# An antibody Fv against the fructose PTS EIIB domain of Vibrio cholerae

The surface covered by this Fv was mostly helical, with exposed aliphatic side chains bordered by polar ones and a hydrophobic loop alongside. It belongs to the EIIB type-2 domain of the fructose-specific PTS EIIB'BC component from Vibrio cholerae serotype O1.

Target sequence: MKIAIVTACPSGVANSIIAAGLLQQASKTLGWEAYIECHSTVIAGHTLSEEEINKADLVILAANGKIDMQRFVGKKVYQSPITACTSDPVGYLKQAAE

Starting Fv: VH: QVQLQQSGPRLVRPSQTLSLTCAISGDSITSSNILWNWIRQSPSRGLEWLGYTYYSGRWNNDYAVSVKSRITVNPDTSRNQFTLQLNSVTPEDTALYYCARLDIYRGLGYWGQGTLVTVSS VL: QSALTQPASVSGSPGQSITISCTGTSSDELSSYAISWYQQHPDKAPKVLLYYVIFRDSGVSSRFSGSKSGNTASLTISGLQAEDQADYHCSSYGDGLQTVFGGGTKLTVL

Co-folded model of the target and the binder:
């Protein structure tokens, strides 16, 4: 399964990176391929390319605040607060894929 | 396979500058999402993070407050290596020094072999 | 001086399970989920065992497992073996992506 992941948290310095790390590791546990766009003030993050979005079977938005949805039109999108993925990131991804 | 190879002097006199080099093979010093760290270890303080350098559109650095006035970490892209420079050393800087590769999505998975630096007259 | 607290030592007999704790506080809401664990044998560099609380590095035995309750992460070693005798360190992120280490725990196998 191919997934595109966006993490963002305007109130925390490292929260988007931590969520991205949890979801990256959970994706590897499931044998899924993950493309990650992590919004961080510390490190300039990768922005998902049009190709990565088109390849993805599912788009995960684990984010606080508003995310521009235009580039995800026509995609299956699972959206949640950033904290939803923390306690059981593998279970979170499985639920998103249902 | 990523490997980190350290070099530099093992004895430094007080008030001089400690300089160590970490050469990288199997990865690029400009790799995305990677921070290149210096860490030291002593019996009294355990593992102590000192600082890092990383490339993200430009070179970025951060340093531990305890050494911030004396430390510089410099990348060298042409040699694919990075250096630690610690000025005005005292015997309290005697420690085992490591370079290490931090992957932000994983952790400190690759460490240099360590260099025991003694600061003594 | 570490922001993460570990016991100074732990001991166990071969075949037993032991647990090493790592407790800290952080300004970032998710920072307690960034806990990593390292094993260090004498005269060797630390080797990562777990990252992000529960995720085992490639090639690490399933005898090593991680958990978290509140601000306390735990490393559990089941089926204790003589080669598990080592120092164990936890780490997390401090400000930004700075690494903060615990004080370390010496594990003795009796």

Structures and effects alike were computed, not measured, each effect resting on how a predicted interface was rated. HC and LC mark the binder's heavy and light chains, numbered sequentially along each chain rather than by an antibody scheme.

## 1. HC Gly57Ser + LC Leu30Arg + LC Ser31Tyr

In CDR-L1, LC Leu30 lay against target Asn15, Ile18 and Thr86, its backbone hydrogen-bonded to Asn15. LC Ser31 grazed Ile18, and HC Gly57 in CDR-H2 had no steady contact.

The modelled interface deteriorated severely, and the starting Fv remained the working design. No reliable pose emerged. A charged arginine may have been ill suited to the leucine's partly apolar site, but no single substitution could be blamed.

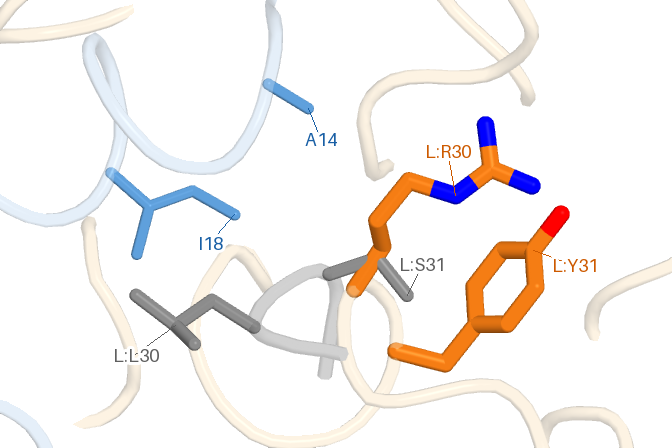
LC Leu30Arg + LC Ser31Tyr near target Ala14 and Ile18, with the old binder overlaid on the new pose (old side chains gray, new orange, target blue). In every panel, a dashed line is a polar contact in that particular model; the description keeps to bonds found in a majority of the models.

## 2. LC Glu29Leu

LC Glu29 in CDR-L1 rested against target Thr83. Leucine left the modelled interaction essentially unchanged and was not kept. Its backbone hydrogen-bonded to target Asn15, while LC Tyr33 lost contact with target Leu22. The carboxylate apparently contributed little.

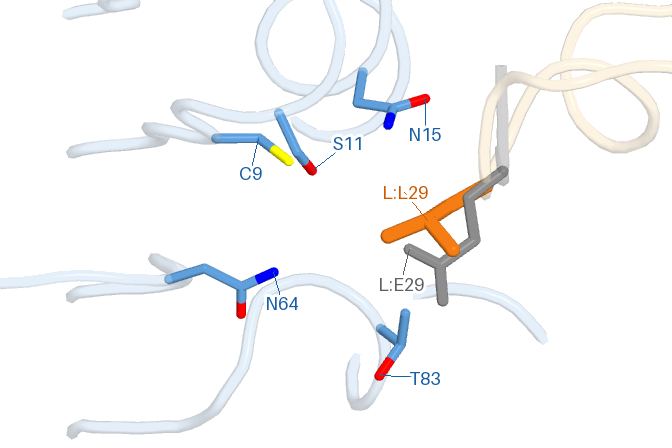
LC Glu29Leu with target Cys9, Ser11, Asn15, Asn64 and Thr83.

## 3. HC Arg106Glu

HC Arg106 in CDR-H3 only brushed target Gln25. Reversing its charge gave a predicted gain, and this variant became the working design. The glutamate formed a salt bridge with target Lys28. The benefit could have come simply from removing a positive charge near that lysine, so the bridge itself was not necessarily responsible.

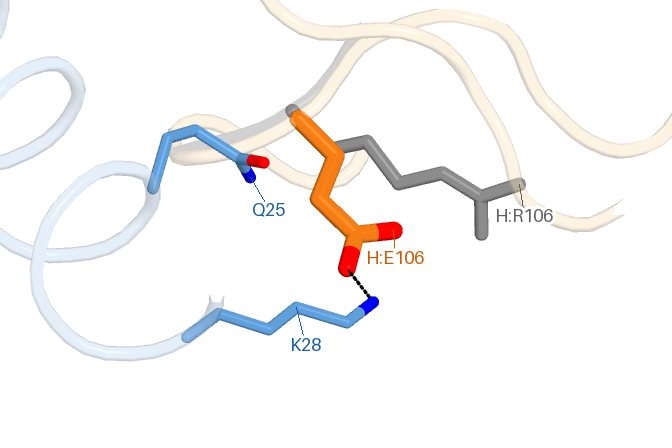
HC Arg106Glu with target Gln25 and Lys28.

## 4. HC Asn33Trp + HC Ile104Gly + LC Phe55Val

HC Asn33 in CDR-H1 scarcely reached target Ile43, HC Ile104 in CDR-H3 sat on target Ile17, and LC Phe55 in CDR-L2 covered target Gln25, Ala26 and Pro89.

The variant was predicted to bind far more weakly and was dropped. The tryptophan reached target Cys38, Ile43 and Gly45, but the glycine hardly met Ile17 and the valine retained only Gln25. HC Tyr105 also lost target Gly21. Shrinking two hydrophobic side chains probably outweighed the added packing, although the effects were not separated.

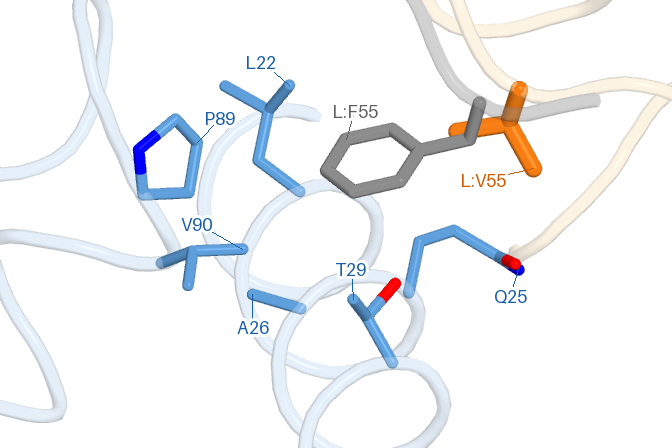
LC Phe55Val with target Leu22, Gln25, Ala26, Thr29, Pro89 and Val90.

## 5. HC Tyr54Phe

HC Tyr54 in CDR-H2 hydrogen-bonded to the backbone of target Val42 and leaned on Ile43. The predicted effect of deleting its hydroxyl was neutral, so the working design stood. Phenylalanine packed against both loop residues, suggesting that the ring sufficed on this apolar patch.

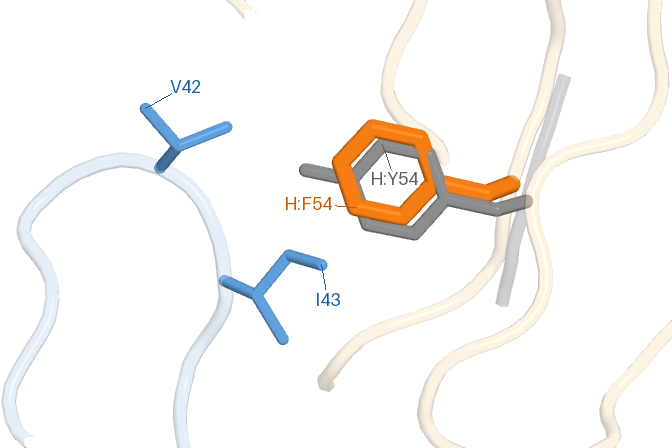
HC Tyr54Phe with target Val42 and Ile43.

## 6. HC Tyr54Phe + LC Leu30Ile + LC Ile54Arg

HC Tyr54 still engaged target Val42 and Ile43, while LC Leu30 contacted target Asn15, Ile18, Ile82 and Thr86. LC Ile54 in CDR-L2 had no consistent partner.

The modelled interface improved, and all three substitutions were carried forward. LC Ile30 exchanged target Thr86 for Thr83 and lost the backbone hydrogen bond to Asn15. LC Arg54 formed a salt bridge with target Asp88 and a hydrogen bond to the Ser87 backbone. Since HC Phe54 packed as it had alone, when it was neutral, the gain probably came from one or both LC substitutions.

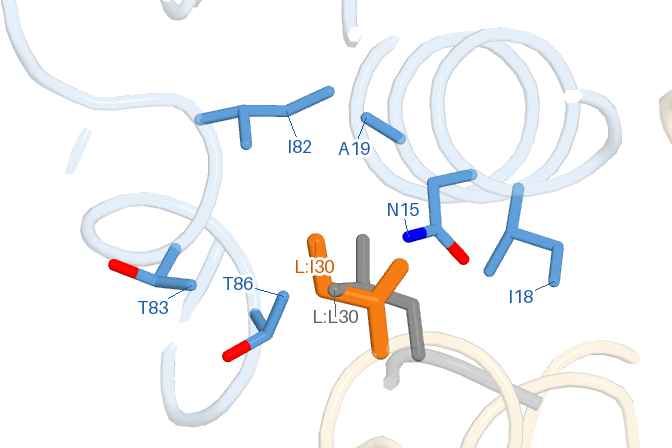
LC Leu30Ile with target Asn15, Ile18, Ala19, Ile82, Thr83 and Thr86.

## 7. LC Tyr33Ala

LC Tyr33 in CDR-L1 spanned target Leu22, Thr86 and Ser87. Truncating it brought a predicted loss, and tyrosine stayed. Alanine touched only Leu22, and a new hydrogen bond from LC Glu29 to target Thr86 did not compensate. A methyl group was probably too short to bridge the two helices.

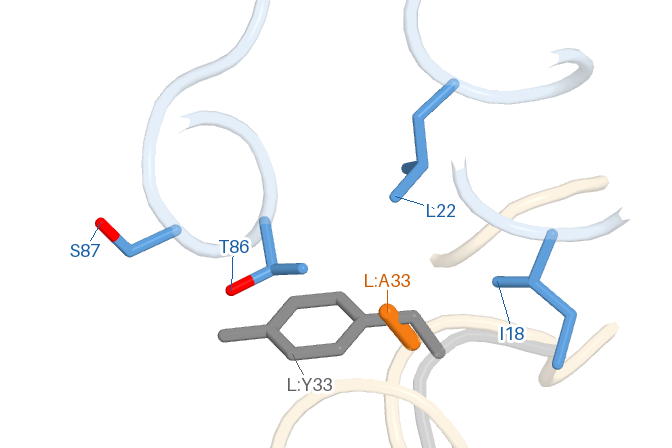
LC Tyr33Ala with target Ile18, Leu22, Thr86 and Ser87.

## 8. LC Ile30Gly

LC Ile30 nestled among target Asn15, Ile18, Ile82 and Thr83. With glycine, the modelled interaction got weaker, and the variant was discarded. Only a glancing contact with Ile18 survived there. LC Tyr33 also lost target Leu22 and Ser87, and LC Tyr93 lost Ile18, suggesting that an aliphatic side chain both filled the site and steadied its neighbours.

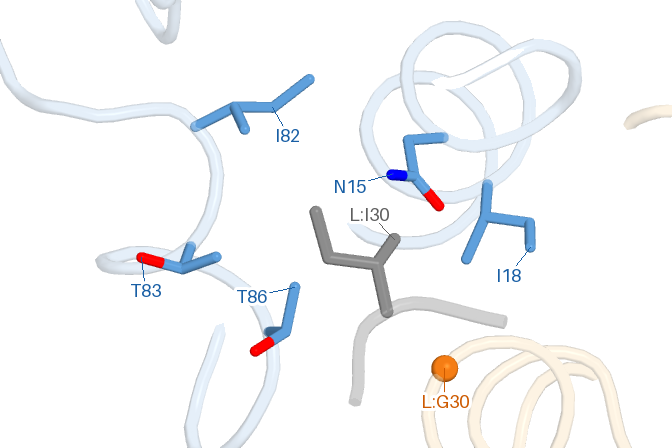
LC Ile30Gly with target Asn15, Ile18, Ile82, Thr83 and Thr86.

## 9. LC Leu97Met

In CDR-L3, LC Leu97 touched target Ile17, Val42 and Ile43. Methionine was predicted to bind about equally well and was not adopted. It kept Ile17 and Val42 and traded Ile43 for Ala14, to which LC Asp95 gained a backbone hydrogen bond. Either hydrophobic side chain seemed adequate.

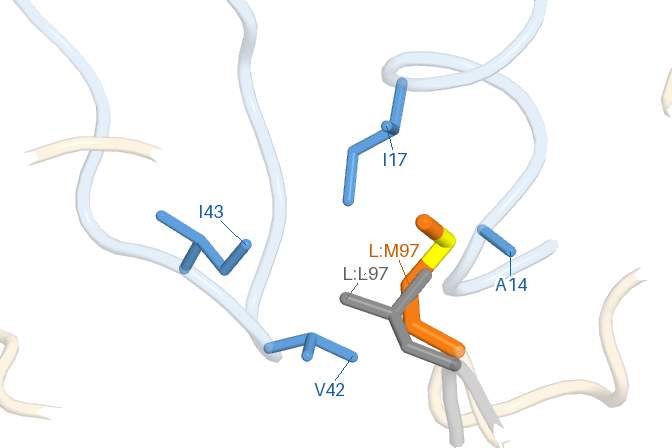
LC Leu97Met with target Ala14, Ile17, Val42 and Ile43.

## 10. HC Ser56Val

HC Ser56 in CDR-H2 hydrogen-bonded to the backbone of target Ala44. The predicted effect was negative, so serine was retained. Valine lay against Ala44 without the bond, and both HC Ile104 and LC Leu97 lost target Ile43. The small hydroxyl side chain may have helped position the target loop for its neighbours.

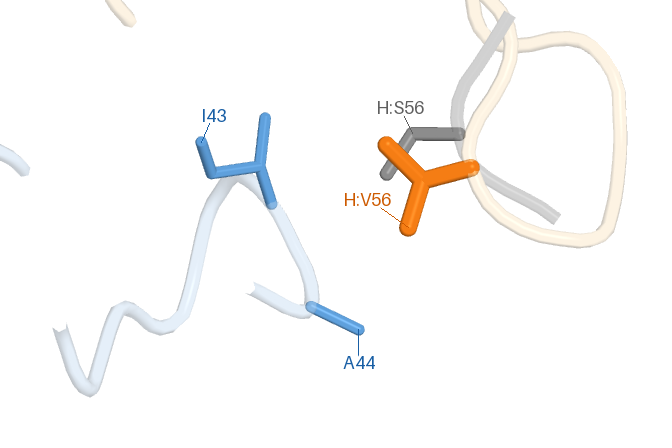
HC Ser56Val with target Ile43 and Ala44.

## 11. HC Glu106Ser

HC Glu106 was paired with target Lys28. Serine made no appreciable difference to the modelled interface, and glutamate stayed. The salt bridge disappeared, leaving a marginal contact with target Gln25. The earlier gain therefore probably owed more to losing arginine than to forming an ion pair.

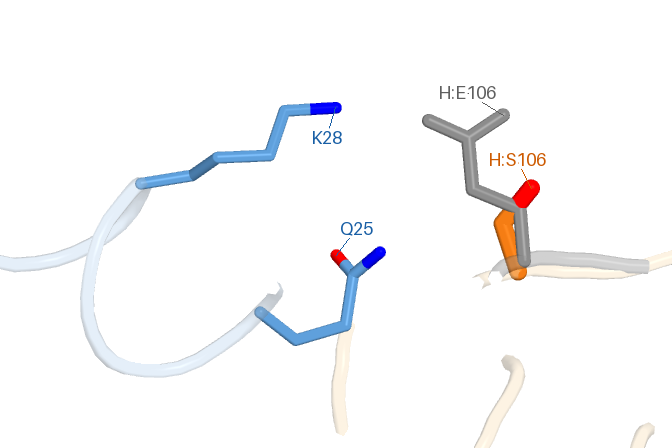
HC Glu106Ser with target Gln25 and Lys28.

## 12. HC Asp103Tyr

HC Asp103 in CDR-H3 made no lasting contact with the target. The variant was predicted to bind slightly more tightly and became the working design. Tyrosine hydrogen-bonded to target Gln24, so its longer reach toward this polar edge may explain the small benefit.

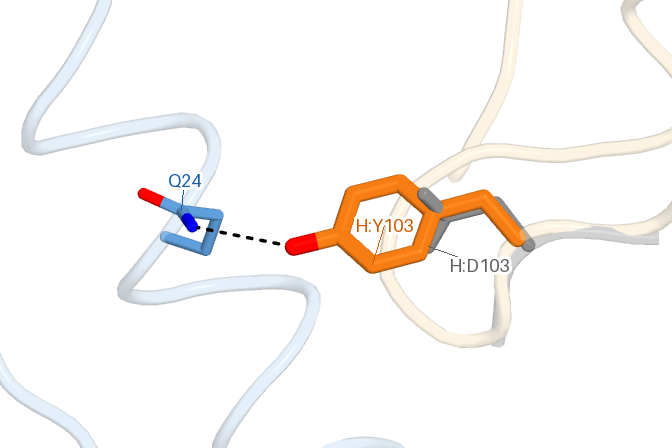
HC Asp103Tyr with target Gln24.

## 13. LC Tyr33Trp

LC Tyr33 still lay across target Leu22, Thr86 and Ser87. Enlarging the ring produced neither a predicted gain nor a loss, and it was not kept. Tryptophan covered the same residues, so extra bulk apparently added little. HC Tyr103 lost its bond to target Gln24, which argued against that bond being essential.

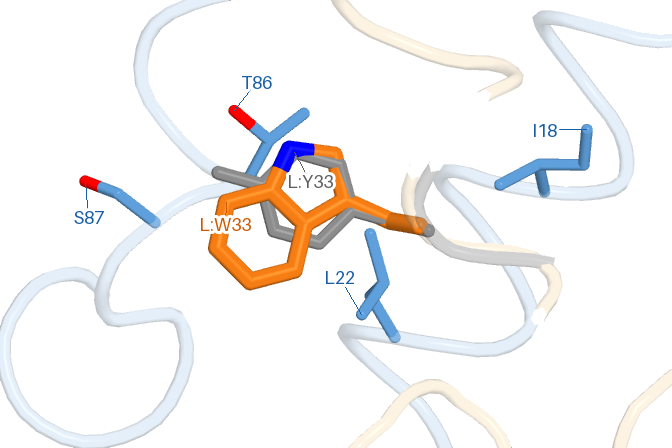
LC Tyr33Trp with target Ile18, Leu22, Thr86 and Ser87.

## 14. LC Tyr33Gln

Here an amide replaced the same ring over target Leu22, Thr86 and Ser87. The modelled interaction held steady, leaving the working design unchanged. Glutamine retained Leu22 and Thr86, while LC Ser31 gained a hydrogen bond to target Asn15. Taken with alanine and tryptophan, this suggested that reach mattered more than aromaticity.

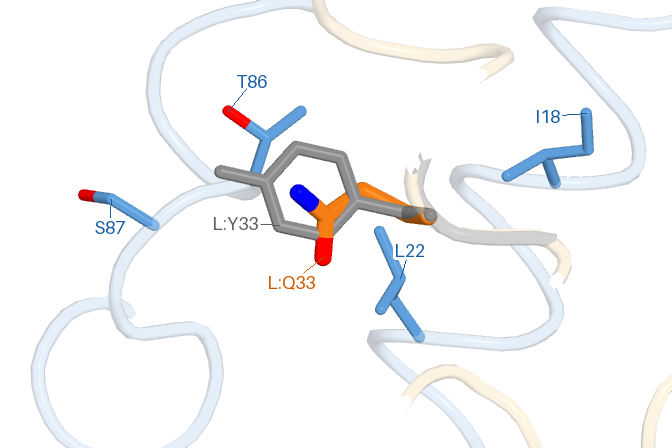
LC Tyr33Gln with target Ile18, Leu22, Thr86 and Ser87.

## The resulting design and the target's preferences

The best design carried HC Tyr54Phe + HC Asp103Tyr + HC Arg106Glu + LC Leu30Ile + LC Ile54Arg. It showed a large predicted gain over the start, with a confidently modelled interface, although the LC Arg54 contacts did not persist in that model.

Final sequence: VH: QVQLQQSGPRLVRPSQTLSLTCAISGDSITSSNILWNWIRQSPSRGLEWLGYTFYSGRWNNDYAVSVKSRITVNPDTSRNQFTLQLNSVTPEDTALYYCARLYIYEGLGYWGQGTLVTVSS VL: QSALTQPASVSGSPGQSITISCTGTSSDEISSYAISWYQQHPDKAPKVLLYYVRFRDSGVSSRFSGSKSGNTASLTISGLQAEDQADYHCSSYGDGLQTVFGGGTKLTVL

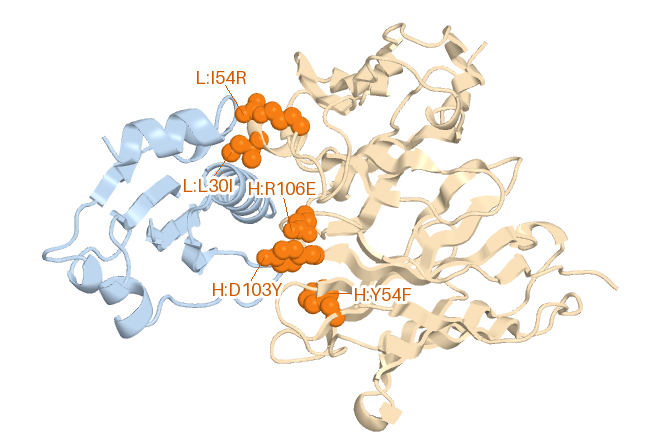
The final complex, with the target pale blue, the binder pale orange and side chains differing from the start as orange spheres.

The predictions favored hydrophobic coverage of target Ile17, Ile18, Leu22 and the Val42–Ile43 loop. Aliphatic side chains at LC 30, LC 97 and HC 104 supplied much of it, with an aromatic ring at HC 54. HC Tyr105, LC Tyr52 and LC Phe55 lay along the central helix, though none was tested alone. LC 33 appeared to need enough length to reach both target Leu22 and Thr86.

At the rim, the models favored a small hydrogen-bonding residue at HC 56, glutamate or serine at HC 106 and, slightly, tyrosine at HC 103. They argued against arginine near target Lys28, valine at HC 56 and cutting back LC 30 or LC 33 to a minimal residue. Arginine at LC 30 and smaller residues at HC 104 and LC 55 also looked risky, though only on the evidence of combined substitutions.